Student: What is the target?

Tutor: It is a DUF2383 domain-containing protein from a Verrucomicrobiaceae bacterium, possibly just one domain of it.

Student: Here are the starting sequences.

Target: MNATREIPADHSIAICNKLLRGELAAVETYGQAIMKYDTLPESDELRRIRMEHSNSAKLLAANVRALGGYPTPDSGAWGLFVSAVQGAANLLGEESALESLKQGEEIGRKDYEEALQDERVVEDFRVLIRTELLPPVMNHIAVLQSREQAA

Binder, a 72-residue minibinder: MSLKKLSKEEKKELIRKAYEFAKRFIDEAEEEEEEDETEEERRRRRRRFDDSEDVEDIIFLALYVLLVLASA

In silico complex, binder last:
Amino acid sequence: MNATREIPADHSIAICNKLLRGELAAVETYGQAIMKYDTLPESDELRRIRMEHSNSAKLLAANVRALGGYPTPDSGAWGLFVSAVQGAANLLGEESALESLKQGEEIGRKDYEEALQDERVVEDFRVLIRTELLPPVMNHIAVLQSREQAA
Amino acid sequence: MSLKKLSKEEKKELIRKAYEFAKRFIDEAEEEEEEDETEEERRRRRRRFDDSEDVEDIIFLALYVLLVLASA
Repeated sequence: MNATREIPADHSIAICNKLLRGELAAVETYGQAIMKYDTLPESDELRRIRMEHSNSAKLLAANVRALGGYPTPDSGAWGLFVSAVQGAANLLGEESALESLKQGEEIGRKDYEEALQDERVVEDFRVLIRTELLPPVMNHIAVLQSREQAA
Repeated sequence: MSLKKLSKEEKKELIRKAYEFAKRFIDEAEEEEEEDETEEERRRRRRRFDDSEDVEDIIFLALYVLLVLASA
């Protein structure tokens, strides 16, 4: 068997779980921001974005299973980092909270783009990223930047 | 301690770099967990990570980002 002619699923599983941890962290950090700012009409936009991250996490978990892996149940060390920063940023004001959310989204965008360039990631997974996972992140960044400028 | 007042763009760039550094550091640590290891070695590394300087480093990086944000 010539292993160099096949793309092993274990790398795609690892990358998919890293992306899943990122989406779970985003669900957590948007939840923190929404809780702090829940009385504002604009919170509906943050709730929509959080729902889109939850949907992306579901897609990633399903993809991990399809690859024969076990989806991570939590956001890991990255979740610890961003949740701590977001909690404090929320206390410093809306601009700080939005900047922290935007930085998380920028990291997610970069991670998706890196996976798209990774020849060790299976094509079906790259298609999922291109069509379903990356576009919402681009929208979130634009929305957060616009909202931060208005704050 | 004397903090120079940074422009809005300089603060954003420092925050961006800190997030990128933290992500890279954490991703590298998690990749080491996925390499060929015995179950015993994996269990030992996880316990060490939970109780070790790596957790302190993550917390310290979070505090660094907060300091930059607070100086805004």

Where do they meet?

Tutor: On a mostly helical face of the target, where nonpolar Trp78, Phe81, Val85 and Ile107 are bordered by charged residues such as Arg21, Glu95 and Asp111. All the structures and binding effects here are computed, not measured.

Student: I need something at least as good as the starting binder. Does Ala62Val, in its third helix, clear that bar?

Tutor: Ala62 rests against the target's Phe81. Yes, the mutant is predicted to match the start, which we keep. Valine meets the same ring, so its extra carbons seem to add little.

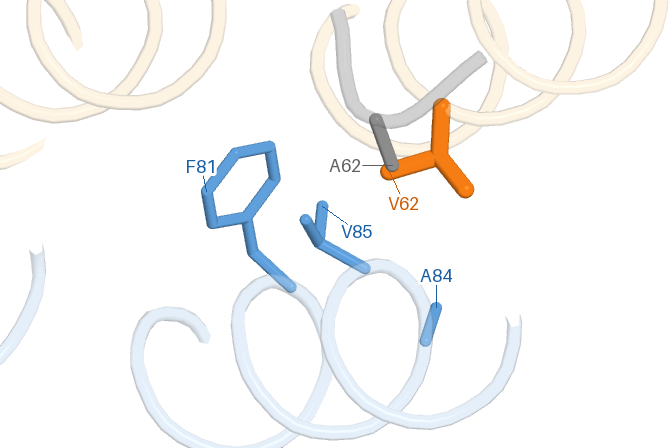
Ala62Val near the target's Phe81, Ala84 and Val85, with the old side chain gray, the new one orange and target residues blue. Only one of the repeated predictions is pictured each time, with dashes for its possible hydrogen bonds; a bond that most other predictions lack is treated as absent in the text.

Student: Will the target be bound less tightly after Glu34Lys?

Tutor: Glu34, in a binder loop, only grazes the target's Ala14. No, predicted binding is about equally tight. Lysine finds no lasting partner, so charge probably matters little here.

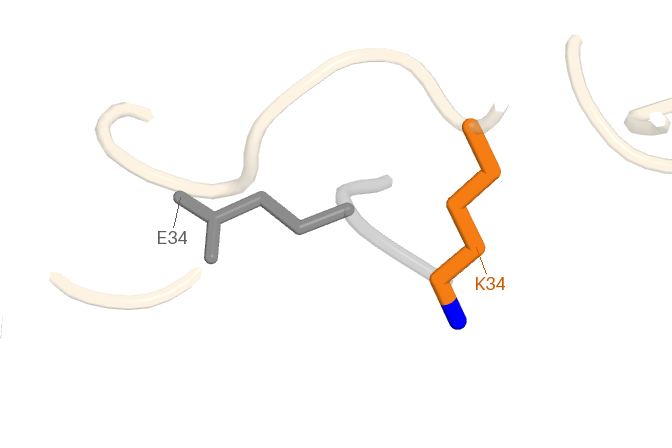
Glu34Lys, with the old binder overlaid on the new pose and no target residue close enough to draw.

Student: Can I order Leu61Ile with Val65Met without worrying about losing binding?

Tutor: In the third helix, Leu61 brushes the target's Phe81, while Val65 has no stable contact. Yes, binding is expected to hold steady. Ile61 loses touch and Met65 reaches the target's Val85. The changes may cancel, or both may be minor.

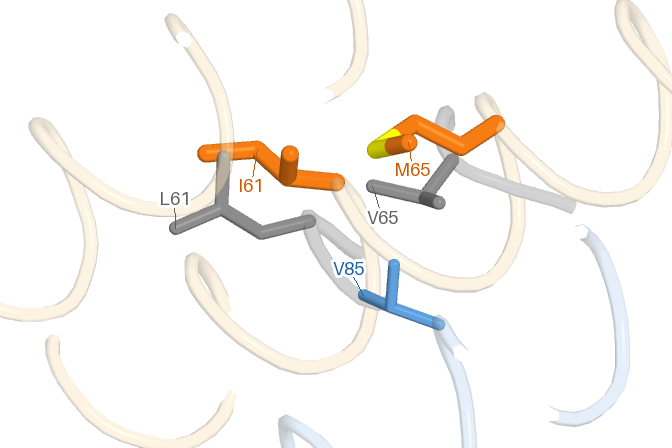
Val65Met and Leu61Ile with the target's Val85, the old binder overlaid on the new pose.

Student: Would Leu69Ile strengthen the grip?

Tutor: Leu69 lightly touches the target's Ala89 and Leu92. No, predicted binding stays roughly where it was. Isoleucine skims the target's Ser96 instead, apparently trading one marginal contact for another.

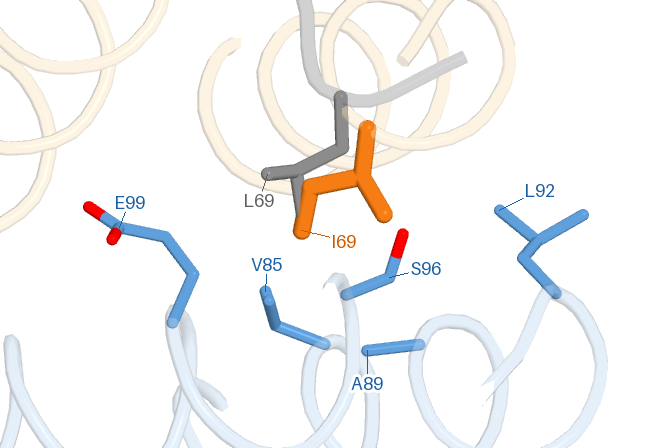
Leu69Ile near the target's Ala89, Leu92 and Ser96.

Student: Is Ile15Phe at least as good as the starting design?

Tutor: Ile15, in the first helix, lies against the target's Glu99 and Gln103. Yes, the mutant surpasses it in the predictions and becomes the best design so far. Phenylalanine keeps those partners and adds the target's Ser100. Even polar side chains have carbon stems, which a broad ring may cover better. The binder's Asp27 also pairs with the target's Lys18, but that happens in mutants with no gain too.

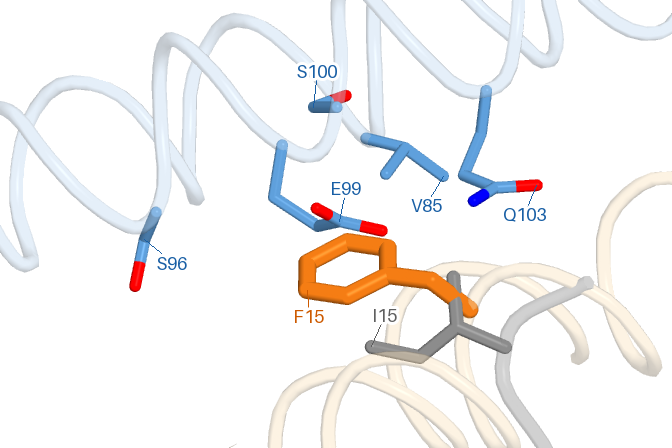
Ile15Phe beside the target's Glu99, Ser100 and Gln103.

Student: With Phe15 in place, does Ala62Leu loosen binding?

Tutor: Ala62 still sits on the target's Phe81. No, the modelled binding is about as tight as before. Leucine contacts that same ring while the binder's Leu61 slips off it. As with valine, extra bulk seems tolerated but unrewarded.

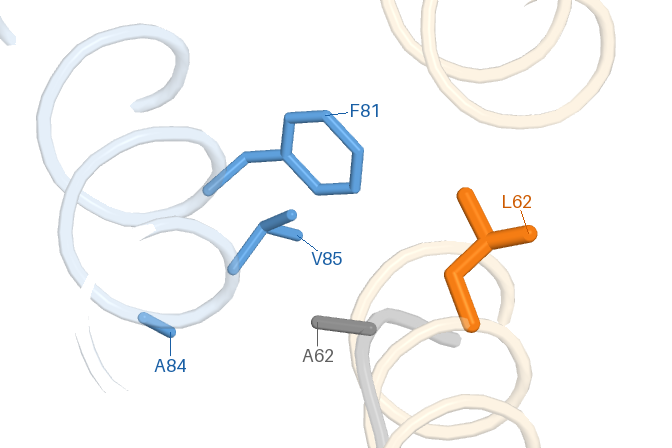
Ala62Leu near the target's Phe81, Ala84 and Val85.

Student: Could I safely order Lys8Asn together with Phe49Ile?

Tutor: Lys8, in the first helix, forms a salt bridge with the target's Glu95, and Phe49, in the second, leans on its Ala77. Yes, predicted binding holds steady. Asn8 hardly reaches Glu95 and Ile49 loses contact. Those interactions may be dispensable, or offset by a new salt bridge from the binder's Lys12 to the target's Glu148.

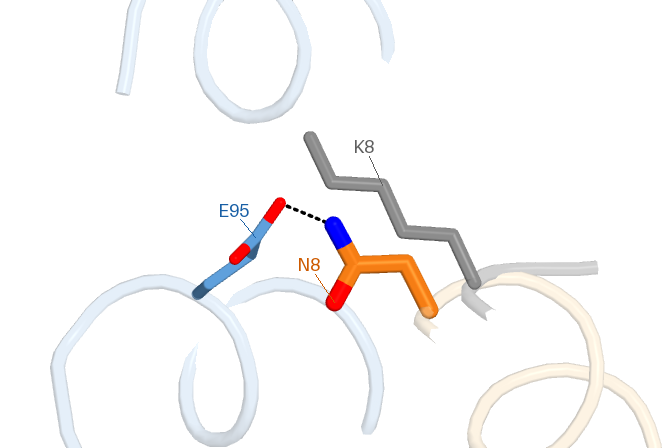
Lys8Asn beside the target's Glu95.

Student: Would Phe15Tyr plus Ile58Tyr give a firmer hold?

Tutor: Phe15 contacts the target's Glu99, Ser100 and Gln103, and Ile58, in the third helix, its Ala77 and Phe81. No, computed binding is about the same. Tyr15 gives up Gln103 but reaches the target's Val85 and Ala89, while Tyr58 makes no lasting contact. Either ring may suit position 15, though the second mutation clouds the comparison.

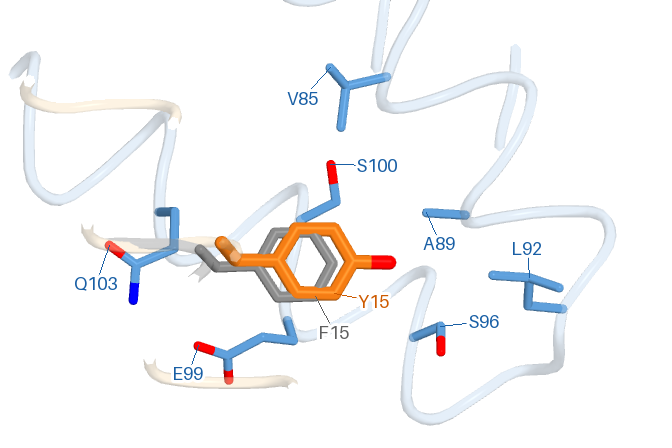
Phe15Tyr among the target's Val85, Ala89, Glu99 and Ser100.

Student: Does Asp27Glu measure up to the best design so far?

Tutor: Asp27, in the first helix, pairs with the target's Lys18 but lies near its negative Asp111. No, the mutant is predicted to fall short. Glutamate keeps both neighbours and also approaches the target's Glu114, so its extra length probably adds repulsion.

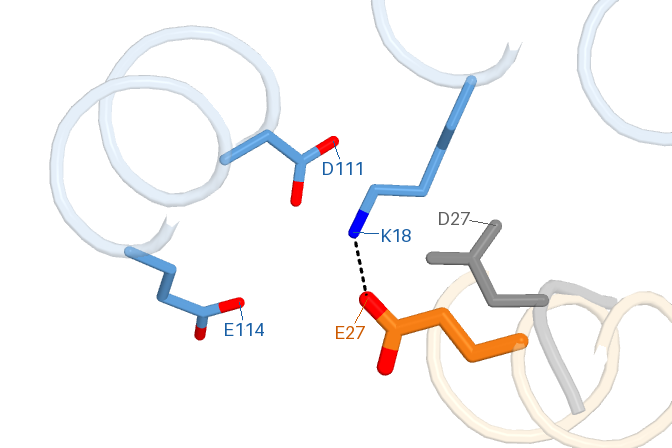
Asp27Glu with the target's Lys18, Asp111 and Glu114.

Student: Will binding be weaker after Tyr19Phe and Arg43Glu?

Tutor: Tyr19, in the first helix, nestles among the target's Trp78, Phe81, Val82, Val85, Gln103, Gly104 and Ile107, and hydrogen-bonds to its Ser100. Arg43, in the second, has no regular partner. No, predicted binding is far tighter, making this the best design so far. Phe19 keeps the packing and touches Ser100 without the hydrogen bond, while Glu43 grazes the target's Pro73. This largely nonpolar pocket may prefer a ring with no hydroxyl to bury, but neither mutation can be credited alone.

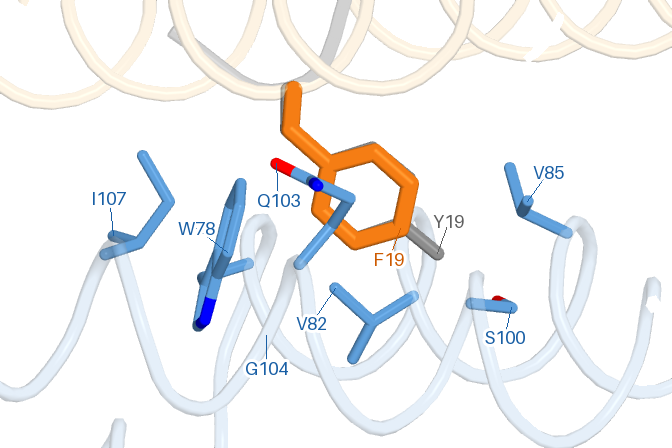
Tyr19Phe surrounded by the target's Trp78, Val82, Val85, Ser100 and Ile107.

Student: From that design, can I order Phe19Val with Arg46Tyr and not lose binding?

Tutor: Phe19 fills the pocket just described. Arg46, in the second helix, lies against the target's Arg21 despite their like charges, and hydrogen-bonds to its Thr72. No, binding is expected to drop sharply. Val19 reaches only Ile107, Tyr46 has no stable contact, and the binder's Asp50 loses its contacts too. An underfilled pocket is a plausible cause, though both mutations may contribute.

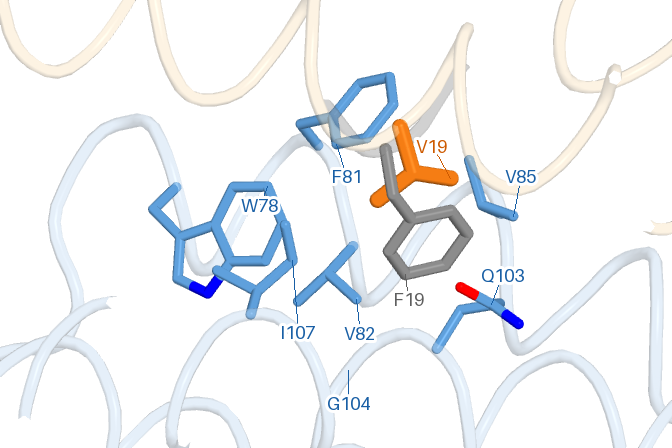
Phe19Val with the target's Trp78, Phe81, Val85 and Ile107.

Student: Would Ile58Phe tighten the grip?

Tutor: In the best design so far, Ile58 only brushes the target's Phe81. No, it weakens the predicted grip. Phenylalanine makes the same faint contact, so the contacts don't explain the loss.

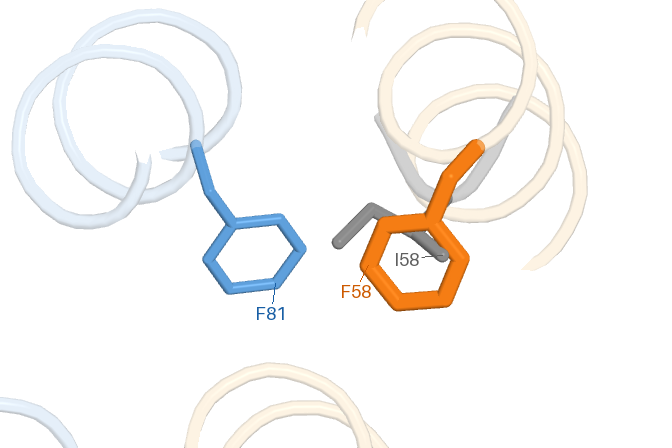
Ile58Phe near the target's Phe81.

Student: Does Arg46Trp at least equal the best design so far?

Tutor: Arg46 has that contact with the target's Arg21 and the hydrogen bond to its Thr72. No, it falls short in the predictions. Tryptophan scarcely meets Arg21, the hydrogen bond goes, and the binder's Asp50 again loses contacts. Arginine's reach and bonding may outweigh the repulsion, which also fits the mutant carrying tyrosine here.

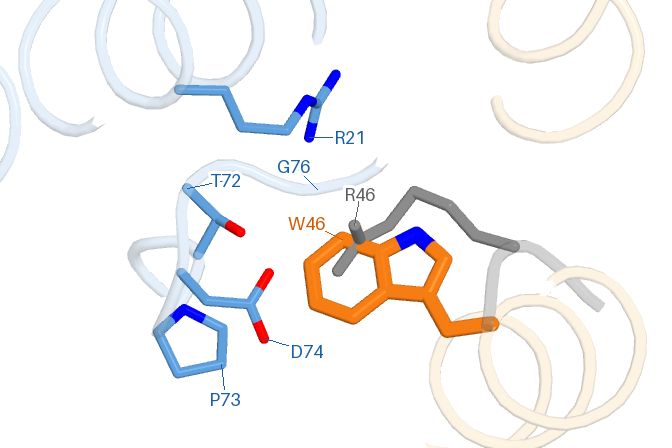
Arg46Trp near the target's Arg21, Thr72 and Asp74.

Student: Will the target be held less tightly after Ile26Ser?

Tutor: Ile26, in the first helix, sits against the target's Ala77 and Trp78. Yes, far less tightly, by prediction. Serine touches both, but a small polar side chain probably covers this nonpolar patch poorly. The salt bridge to the target's Arg21 also passes from the binder's Glu30 to Glu34, suggesting a shift nearby.

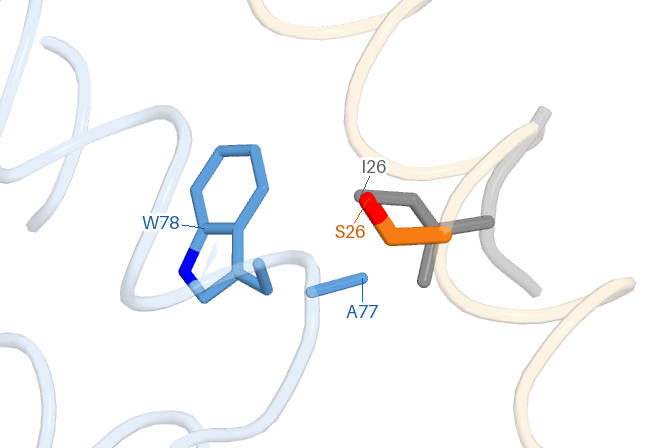
Ile26Ser beside the target's Ala77 and Trp78.

Student: Is Phe15Arg with Ile59Leu safe to order?

Tutor: In the current model, Phe15 rests on the target's Glu99, and Ile59, in the third helix, on its Leu80 and Phe81. No, predicted binding drops. Arg15 hydrogen-bonds to the target's Ser96 and Ser100, while Leu59 loses Phe81, and the binder's Leu66 leaves the target's Leu92. The new bonds may not repay the lost nonpolar packing and the cost of shielding a charge from water. Either mutation could be responsible.

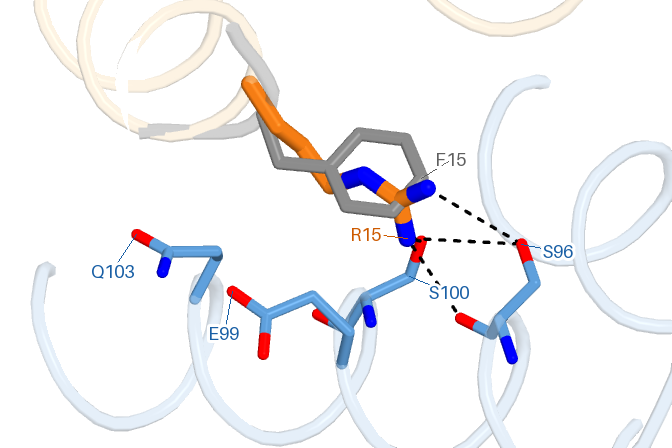
Phe15Arg with the target's Ser96, Glu99, Ser100 and Gln103.

Student: Would Asp50Ala strengthen the binder's hold?

Tutor: Asp50, in the second helix, touches the target's Gly76 and Ala77 and hydrogen-bonds to the Ala77 backbone, but lies near its Asp74. Yes, predicted binding strengthens greatly, and this becomes the best design so far. Alanine keeps only the Ala77 contact, while the binder's Glu43 settles against the target's Pro73 and Glu20 against Ile107. Removing a negative charge beside Asp74 is probably worth more than the hydrogen bond.

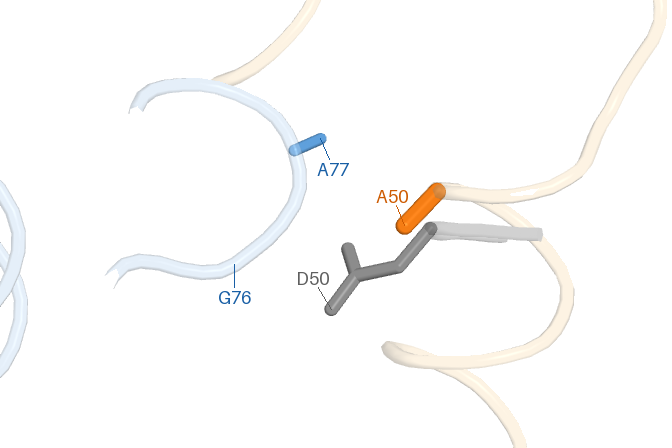
Asp50Ala beside the target's Gly76 and Ala77.

Student: Does Glu43Arg with Leu69Ala clear that new bar?

Tutor: Glu43 rests on the target's Pro73, near its Asp74, and Leu69 just reaches its Glu99. No, the mutant is predicted to fall short. Arg43 only skims the target's Tyr70, Pro71 and Pro73, and Ala69 loses contact. Lost packing may explain this, since removing the like charge near Asp74 should by itself help, but the two mutations can't be separated.

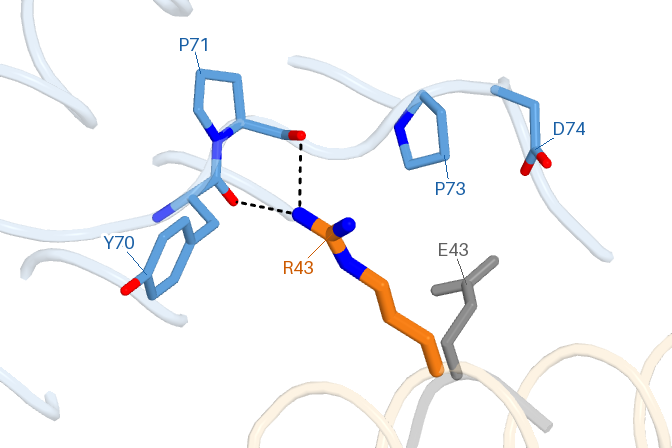
Glu43Arg near the target's Tyr70, Pro71, Pro73 and Asp74.

Student: Which design is best overall?

Tutor: The one carrying Ile15Phe, Tyr19Phe, Arg43Glu and Asp50Ala. It is predicted to bind far better than the start, with a confidently modelled interface.

Its sequence is: MSLKKLSKEEKKELFRKAFEFAKRFIDEAEEEEEEDETEEERERRRRRFADSEDVEDIIFLALYVLLVLASA

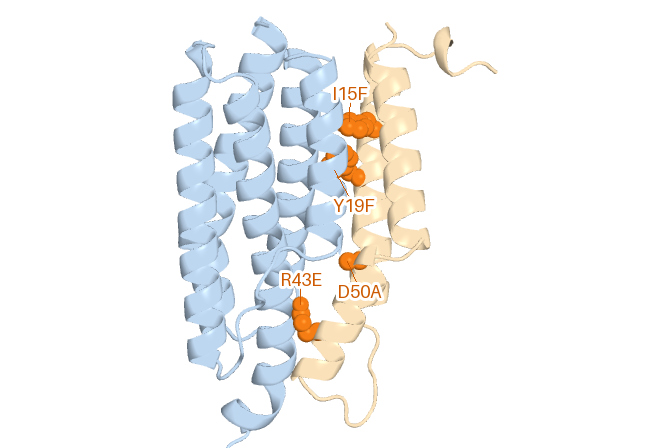
The final complex, with the target pale blue, the binder pale orange and side chains that differ from the start as orange spheres.

Student: So what does this target want from a binder?

Tutor: The predictions favor nonpolar packing from the binder's first helix: an aromatic ring at 15 against the target's Glu99, Ser100 and Gln103, phenylalanine at 19 in the pocket lined by Trp78, Phe81, Val85 and Ile107, and isoleucine at 26 over Ala77 and Trp78. The binder's third helix adds packing through Ile59, Ala62 and Leu66, with no predicted gain from enlarging 62.

At the edges, they favor the short aspartate at binder position 27 by the target's Lys18, arginine at 46, and small, uncharged alanine at 50. Glutamate at 43 is favored less certainly, since it never changes alone.

They argue against serine at 26, a longer acid at 27, tryptophan at 46, an acid at 50 and phenylalanine at 58. Arginine at 15 and valine at 19 also look worth avoiding, though each appears only alongside another mutation.